The most distinctive residue at this site is a serine: in carrier domains, the serine of this motif typically holds the phosphopantetheine arm that ferries the cargo. The target was a carrier domain-containing protein from Actinomycetes, and the binder was a 63-residue minibinder with two long helices. Complexes and outcomes alike were computed by modelling each interface and scoring it; nothing here was measured.

Target sequence: MLTNTPTARIIEEEIRVLLADTLDDDPIGPDDRFGDLGLNSLMLARLVIALEDETGLDPFSGDTSIVDVHTVGDLVGAYERALASRDEQPEPTEDAS
Starting binder: LSKSLIETVIKLIILAIEEAFKEIKEAGGNEEKIRRAIRKLIEDIIDLIETLIESMRRRLKQQ

Predicted complex (target, then binder):
């Protein structure tokens, strides 16, 4: 069972959208590997595109590489770290223009 | 799209191509398995391109 943070919920929702009718109603947990869920590398690419579009976060600009992300928990952690970094040094575009 | 996101997507495309080559090698000359592996790769690439186009359209509208 994933944490109940807004980031974790967004990520779970996008995974369920990508997997649509192939995913059972089972909970998605932090130890679930993408391959075991049926997410191949190209579907993972679609996932990170959607997540950046929705969150504005880019967790892979630093030390974290997508090739080292193997589980749902790995992905959630990468985005939560990016969110924490944004709060410390927000981008200028967070102003509403 | 950010440069970092583009680099991430490229890494995933490379991994997908490597997995497809492995699948083709494991098919051992079986033409049907090879054709299915290539078709799957192409279909997944098309889906990715559609996702990229949709993301670019949304970003243009959001300004």
């Amino acid at each position: 069972m994933l944490t109940n943070t807004p980031t974790a919920r967004i990520i779970e929702e996008e995974i369920r959208v990508l997997l649509a009718d192939t995913l059972d109603d089972d909970p998605i947990g932090p130890d679930d590997r993408f391959g075991d869920l049926g997410l191949n590398s190209l579907m993972l690419a679609r996932l990170v595109i959607a997540l950046e579009d929705e969150t504005g976060l880019d967790p892979f600009s630093g030390d974290t590489s997508i090739v080292d992300v193997h589980t749902v928990g790995d992905l959630v952690g990468a985005y939560e770290r990016a969110l924490a970094s944004r709060d410390e040094q927000p981008e200028p575009t967070e102003d509403a223009s | 799209l950010s440069k970092s996101l583009i680099e991430t997507v490229i890494k995933l495309i490379i991994l997908a191509i490597e997995e497809a080559f492995k699948e083709i090698k494991e098919a051992g000359g079986n033409e049907e398995k090879i054709r299915r592996a290539i078709r799957k790769l192409i279909e997944d690439i098309i889906d990715l391109i559609e996702t990229l186009i949709e993301s670019m359209r949304r970003r243009l509208k959001q300004q």

The serine is target Ser41. Around it the site offered a greasy patch (Leu42, Leu44, Ala45, Ile49, Ile66), one positive charge at Arg46, and an acidic edge at Glu52, Asp53 and Asp58. Binder helix 1 ran from the acidic edge past Ile66 towards Ser41, and helix 2 lay along Leu42, Arg46 and Ile49.

## Round 1

The mutations I6L/E26R/D47R/R59D left predicted affinity essentially unchanged, so the starting design stayed the best design so far. Binder Ile6 and Glu26 had no steady target contact before or after. In helix 2, Asp47 had rested against target Arg46; Arg47 still did, now with like charges close together. That should be unfavorable, but any cost was too small to show in the combined result.

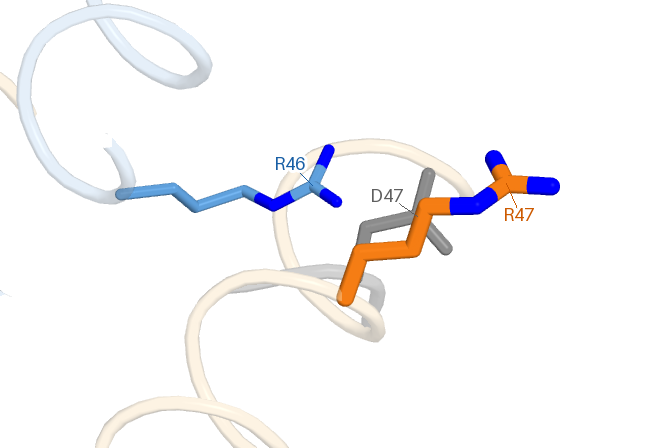
D47R beside target Arg46, with the old side chain gray, the new one orange and the target residue blue. Each close-up shows one of several predicted models, with close polar atoms joined by dashes; the text follows the consensus of the predictions, so the two can differ.

## Round 2

K40L/D44E/D47V/L48Q was predicted to weaken binding strongly and was not kept. Binder Leu48 had packed against target Ala45 and Arg46; Gln48 stayed there and hydrogen-bonded to the backbone of Leu42 and Arg46. Glu44 lost Asp44's hydrogen bond to Asn40, Val47 lost touch with Arg46, and binder Thr51 let go of Arg46 too. A polar amide in place of leucine probably suited this greasy patch poorly, though four mutations shared the result.

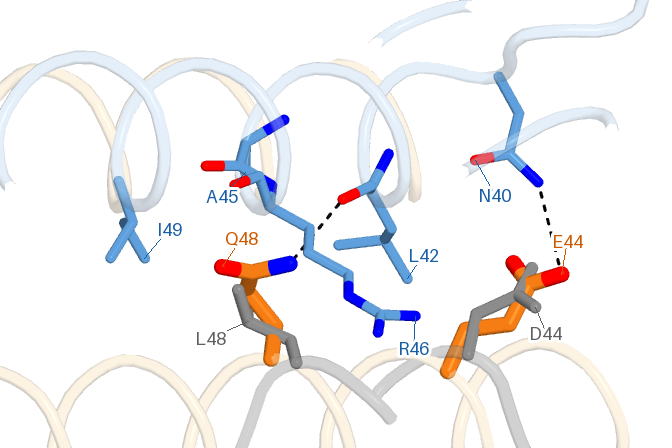
L48Q and D44E near target Asn40, Leu42, Ala45, Arg46 and Ile49.

## Round 3

D44S/L48I/S55P/R59L scored below the best design so far in the predictions, and the starting design was retained. Ser44 kept contact with target Leu42 but not the hydrogen bond to Asn40. Ile48 moved from Arg46 towards Leu42 while holding Ala45, and binder Arg58 lost its salt bridge with Asp53. Proline cannot donate the backbone hydrogen bond a helix normally uses, so S55P may have disturbed helix 2.

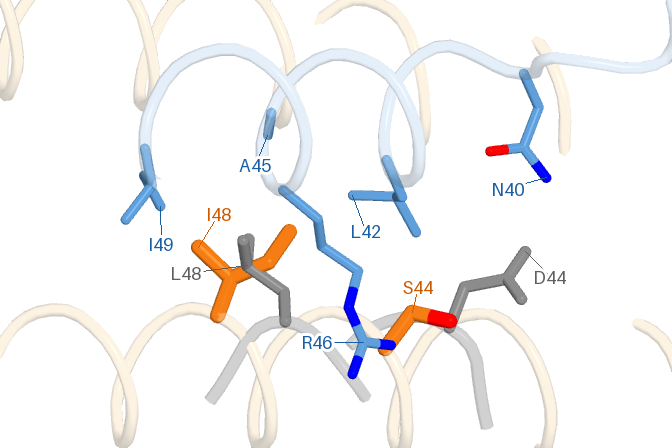
L48I and D44S near target Asn40, Leu42, Ala45, Arg46 and Ile49.

## Round 4

L5G/K11A/L48H was computed to be highly unfavorable, and the starting design stood. Binder Leu5 had packed on target Val48, Ile49 and Glu52; Gly5 made only slight contact with the acidic edge. Ala11 lost Lys11's hydrogen bond to Ser65 and most of its hold on Ile66 and Val67. His48 turned to Ser41 and Leu42, gaining hydrogen bonds there. Stripping the whole side chain from position 5 likely cost hydrophobic contact, but no single mutation was isolated.

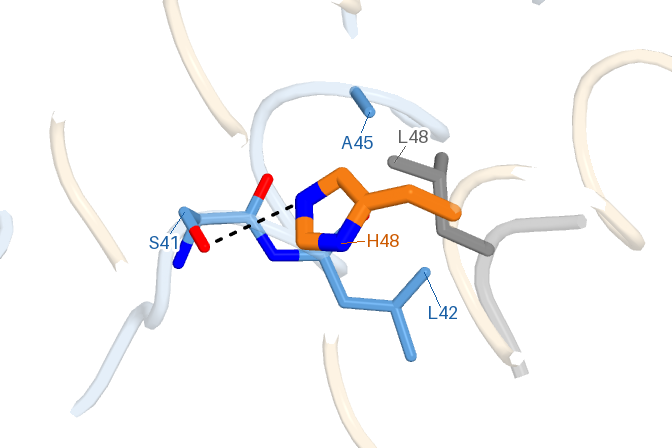
L48H near target Ser41, Leu42 and Ala45, with the old binder laid onto the new pose.

## Round 5

L1P/L41F/I45L was predicted to strengthen binding and became the best design so far. Pro1, like Leu1, had no steady contact. In helix 2, positions 41 and 45 had only grazed target Leu42; Phe41 and Leu45 both packed against it, and the unchanged Asp47 formed a salt bridge with Arg46. Phenylalanine's larger hydrophobic surface plausibly suited Leu42, although the share owed to each mutation is unknown.

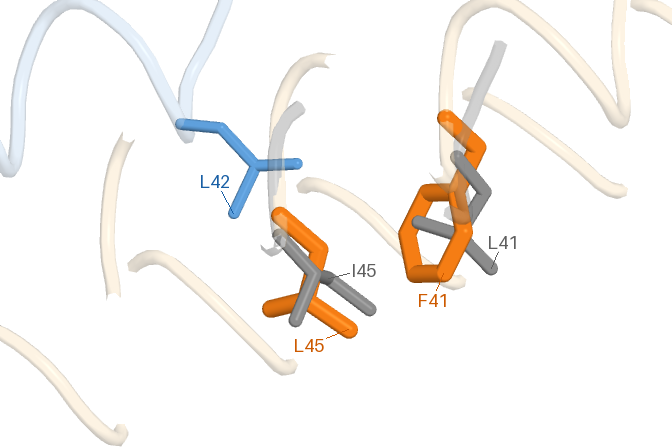
L41F and I45L beside target Leu42.

## Round 6

With L5M/I6L/A16G/Q62N, predicted affinity was higher again, and this version was carried forward. Met5 kept contact with target Val48 and Glu52, exchanged Ile49 for Asp58, and made a hydrogen bond to Asp58 through its own backbone. Gly16 gave up Ala16's packing on Leu42, while the neighboring binder residues Ile13 and Glu19 settled on Leu42 and Ser41. Positions 6 and 62 had no steady contact. The smaller glycine may have let helix 1 sit closer, but the mutations were not tested apart.

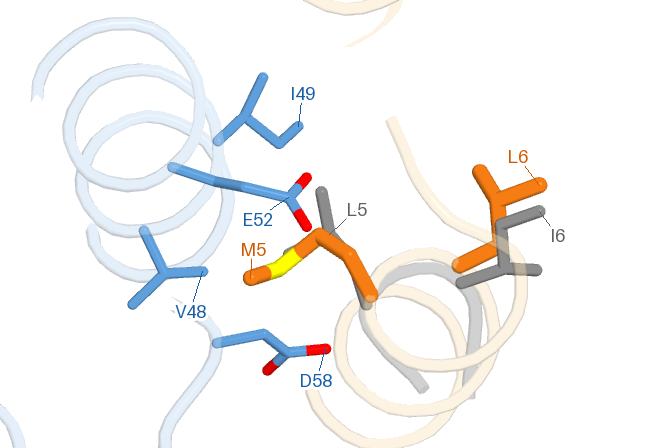
L5M and I6L near target Val48, Ile49, Glu52 and Asp58.

## Round 7

S2R/G16T/D47Y/T51Y scored far below the best design so far in the predictions and was dropped. Binder Ser2 had hydrogen-bonded to target Glu52 and Asp58; the much longer Arg2 only brushed Glu52, despite its opposite charge. Thr16 gained contact with Leu42. Tyr47 still lay against Arg46 but lost the salt bridge, and Tyr51 kept its packing on Arg46 and Ile49. Arginine may simply have been too large for the small serine's place.

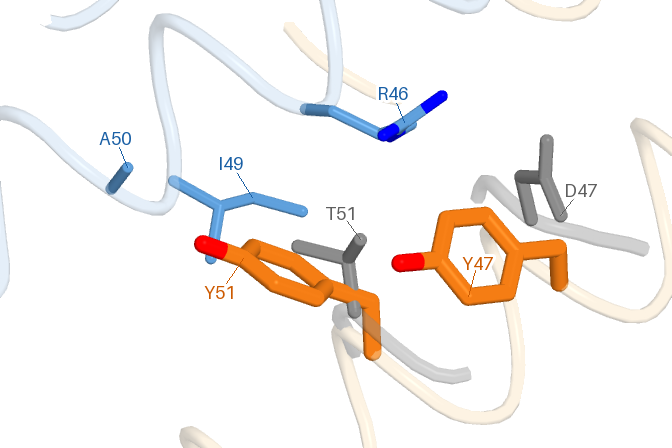
T51Y and D47Y near target Arg46, Ile49 and Ala50.

## Round 8

V9S/K11E/L52K/S55L was predicted to weaken binding by a wide margin, so the round 6 design remained. Binder Val9 had packed on target Ala45 and Ile49, and Leu52 on Ile49; Ser9 barely reached Ile49 and Lys52 found no steady partner. Glu11 loosened its hold on Ile66, and Leu55 exchanged a hydrogen bond to Asp53 for packing on Ile49. Polar side chains at 9 and 52 were probably a poor match for hydrophobic Ile49.

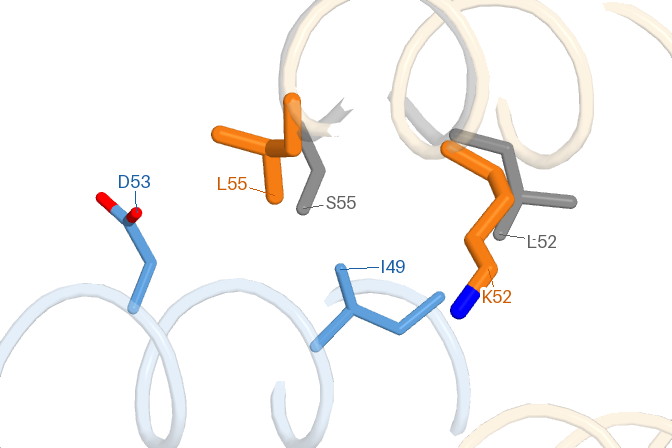
S55L and L52K near target Ile49 and Asp53.

## Round 9

F21M/N30D/K61A made no real difference to predicted affinity, and the best design so far was unchanged. Binder positions 21 and 61 sat in the helices and 30 in the loop between them, all without steady target contact before or after. Their distance from the target probably explains the flat result.

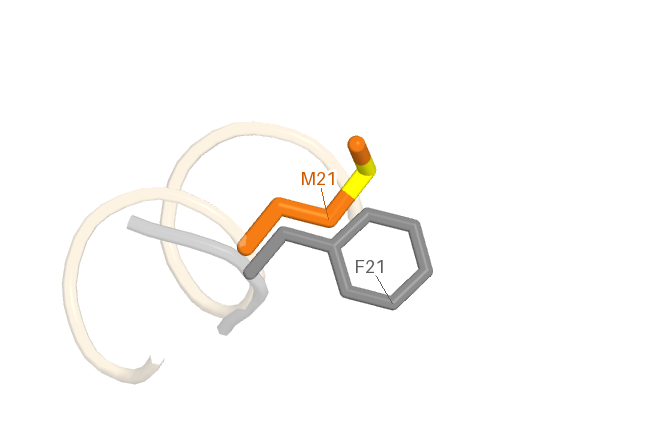
F21M, at a position with no target residue close enough to draw.

## Round 10

P1E/S4N/L15Y/F41M was computed to be unfavorable and was set aside. Asn4 kept its packing on target Ser61 but lost Ser4's hydrogen bond to Asp58. Met41 only grazed Leu42, where Phe41 had packed, while Tyr15 gained contact with Val67. Binder Ser2 also lost its hydrogen bonds to Glu52. Glu1 brought a negative charge to an already acidic edge, which may have contributed.

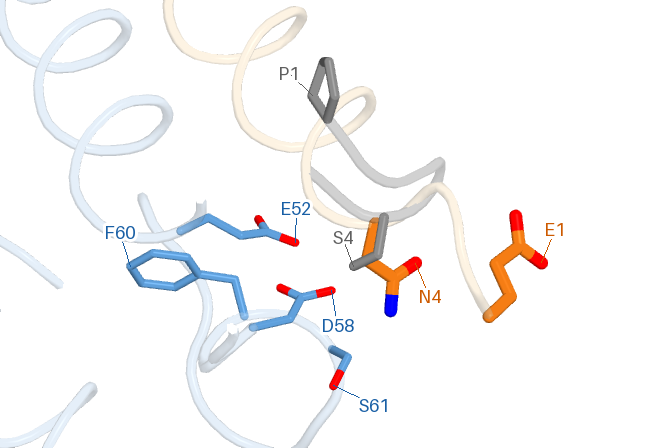
S4N and P1E near target Glu52, Asp58, Phe60 and Ser61.

## Round 11

For G16I/K40S/L48M/T51S, predicted affinity was much lower, and the round 6 design was kept. Ile16 gained packing on target Ser41 and Leu42. Met48 held Ala45 but moved from Arg46 to Leu42, and Ser51 had only weak contact with Arg46 and Ile49, where Thr51 had packed. Binder Val9 also lost Ala45. Extra bulk at position 16 may have crowded the helix against the target, even as it added contact.

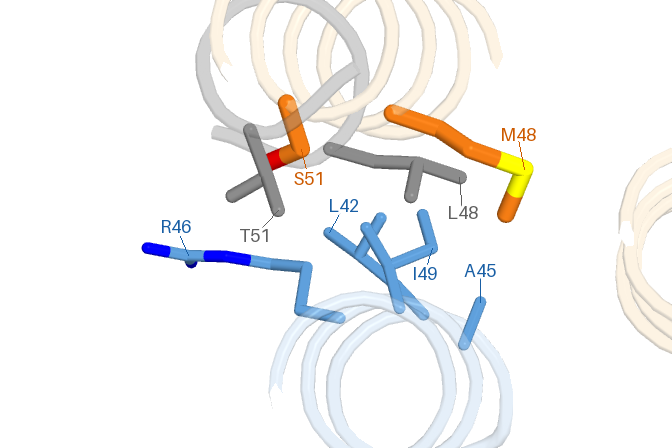
L48M and T51S near target Leu42, Ala45, Arg46 and Ile49.

## Round 12

L12W/E19D/L52I/R59Q was predicted to be far weaker and was not carried forward. Trp12 kept all of Leu12's partners and added target Val48 and Phe60. Elsewhere, Asp19 retained only part of Glu19's hydrogen bonding to Ser41, Ile52 hardly touched Ile49, and Gln59 lost Arg59's salt bridge with Glu52. Tryptophan's size may have displaced its neighbors, since binder Ser4 and Thr8 lost packing nearby.

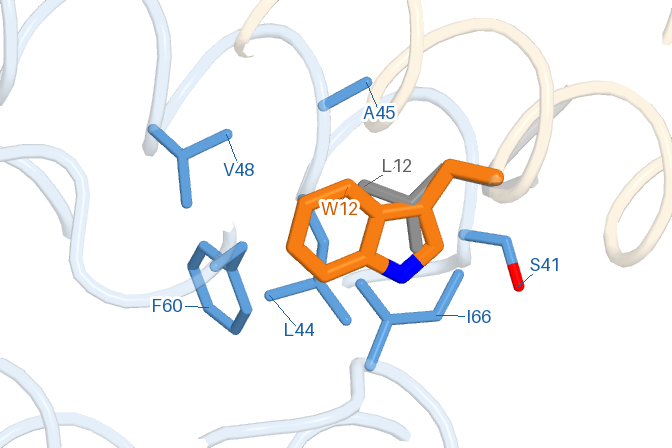
L12W near target Ser41, Leu44, Ala45, Val48, Phe60 and Ile66.

## Round 13

L15V/D44V/L48D scored far below the best design so far in the predictions, which stayed in place. Val15 packed on target Ser41, and Val44 held Leu42 and added Met43 while losing the hydrogen bond to Asn40. Asp48 kept only faint contacts where Leu48 had packed on Ala45 and Arg46. A charged side chain was likely a poor substitute for leucine here, even with Arg46 nearby.

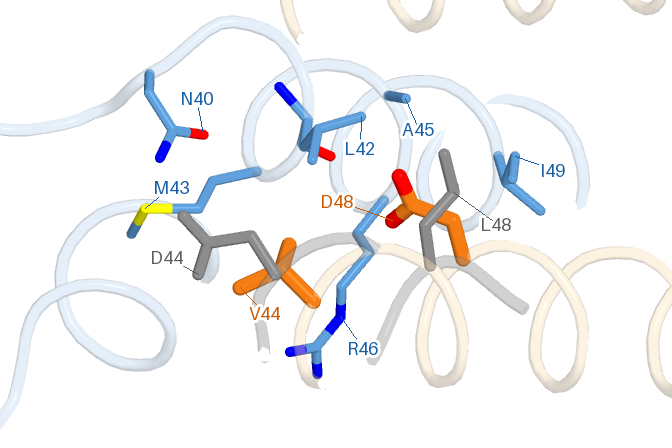
L48D and D44V near target Asn40, Leu42, Met43, Ala45, Arg46 and Ile49.

## Round 14

F21M/K40R/D44N was computed to be neutral, and the best design so far did not change. Met21 had no target contact, and Arg40 lost only the slight touch Lys40 had made. Asn44 still packed on target Leu42 but gave up Asp44's hydrogen bond to Asn40. That polar bond probably contributed little overall.

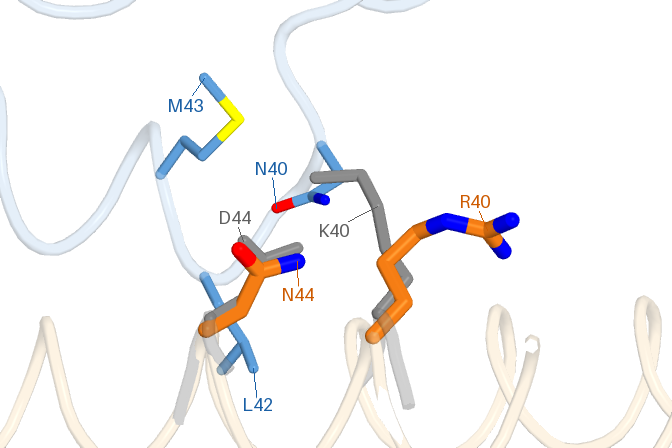
D44N and K40R near target Asn40, Leu42 and Met43.

## Round 15

K11P/L45H/L48N/T51I was predicted to weaken binding severely and was rejected. Pro11 lost Lys11's packing on target Ile66. His45 gained contact with Asn40 and Leu42; Asn48 hydrogen-bonded to Arg46 but left Ala45; Ile51 kept Arg46 and lost Ile49. Binder Ser2 lost its hydrogen bonds to Glu52 and Asp58. Proline inside helix 1 may have disrupted the helix, though the result belongs to the whole set.

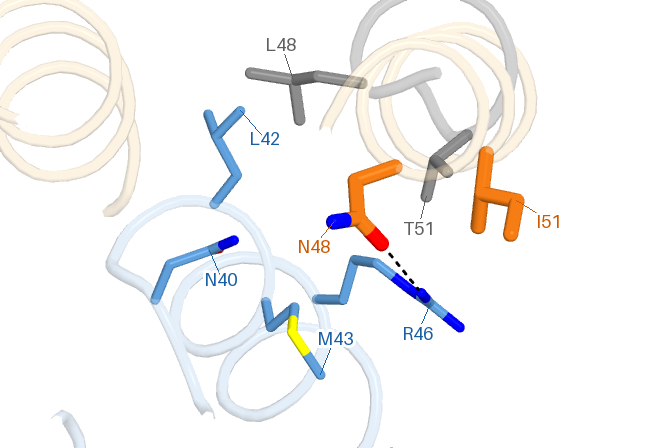
L48N and T51I near target Asn40, Leu42, Met43 and Arg46, with the old binder laid onto the new pose.

## Round 16

K11F/E19S/D44L/L52K was computed to be strongly unfavorable, leaving the round 6 design in place. Phe11 and Leu44 both widened their hydrophobic contact, with target Val67 and with Asn40 and Met43 respectively. Ser19, however, lost every steady contact Glu19 had made with Ser41, and Lys52 barely met Ile49. Serine was probably too short to replace glutamate there.

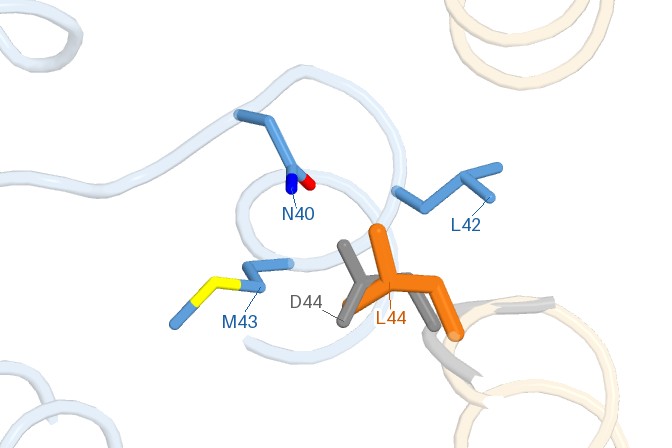
D44L near target Asn40, Leu42 and Met43.

## The best design overall

The round 6 design finished best, combining L1P/L41F/I45L with L5M/I6L/A16G/Q62N. Its predicted affinity was much higher than the starting design's.

Final binder: PSKSMLETVIKLIILGIEEAFKEIKEAGGNEEKIRRAIRKFIEDLIDLIETLIESMRRRLKNQ

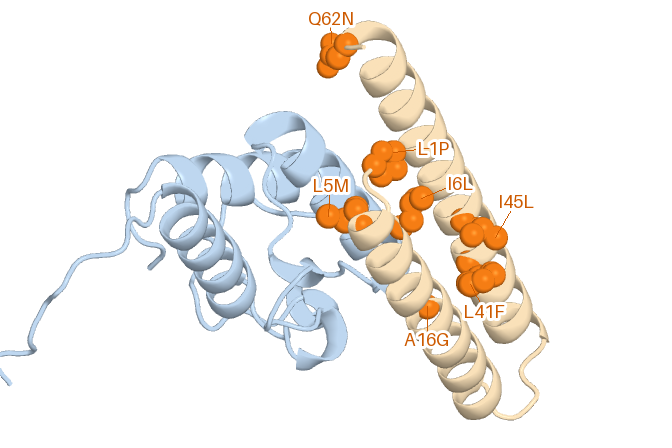
The whole final complex, target pale blue and binder pale orange, with the side chains that differ from the start as orange spheres.

## What this target wants from a binder

The predictions favor a hydrophobic core on both helices. On helix 1, Val9 and Leu12 covered target Ala45, Ile49 and Ile66, with methionine or leucine at position 5. On helix 2, Phe41 met Leu42, Leu48 lay on Ala45 and Arg46, and Leu52 met Ile49. Every replacement of Leu48 or Leu52, even by another hydrophobic residue, fell in a losing round, but always with other mutations.

Polar positions look more selective. Small serines at 2 and 4 suited the acidic edge, Glu19 suited Ser41, and Asp47 could pair with Arg46, though D47R was tolerated in the starting design. Asp44's hydrogen bond to Asn40 appears dispensable, because D44N came at no visible cost.

The predictions advise against bulk at position 16, proline within the helices, and polar residues at 9, 48 or 52. Lys11 and Thr51 are also best left alone, for reasons the contacts do not settle. Added contact was no guarantee of a better result: L12W, G16I and D44L all gained it in rounds that lost. Positions far from the target, such as 21, 30 and 61, seem free to change.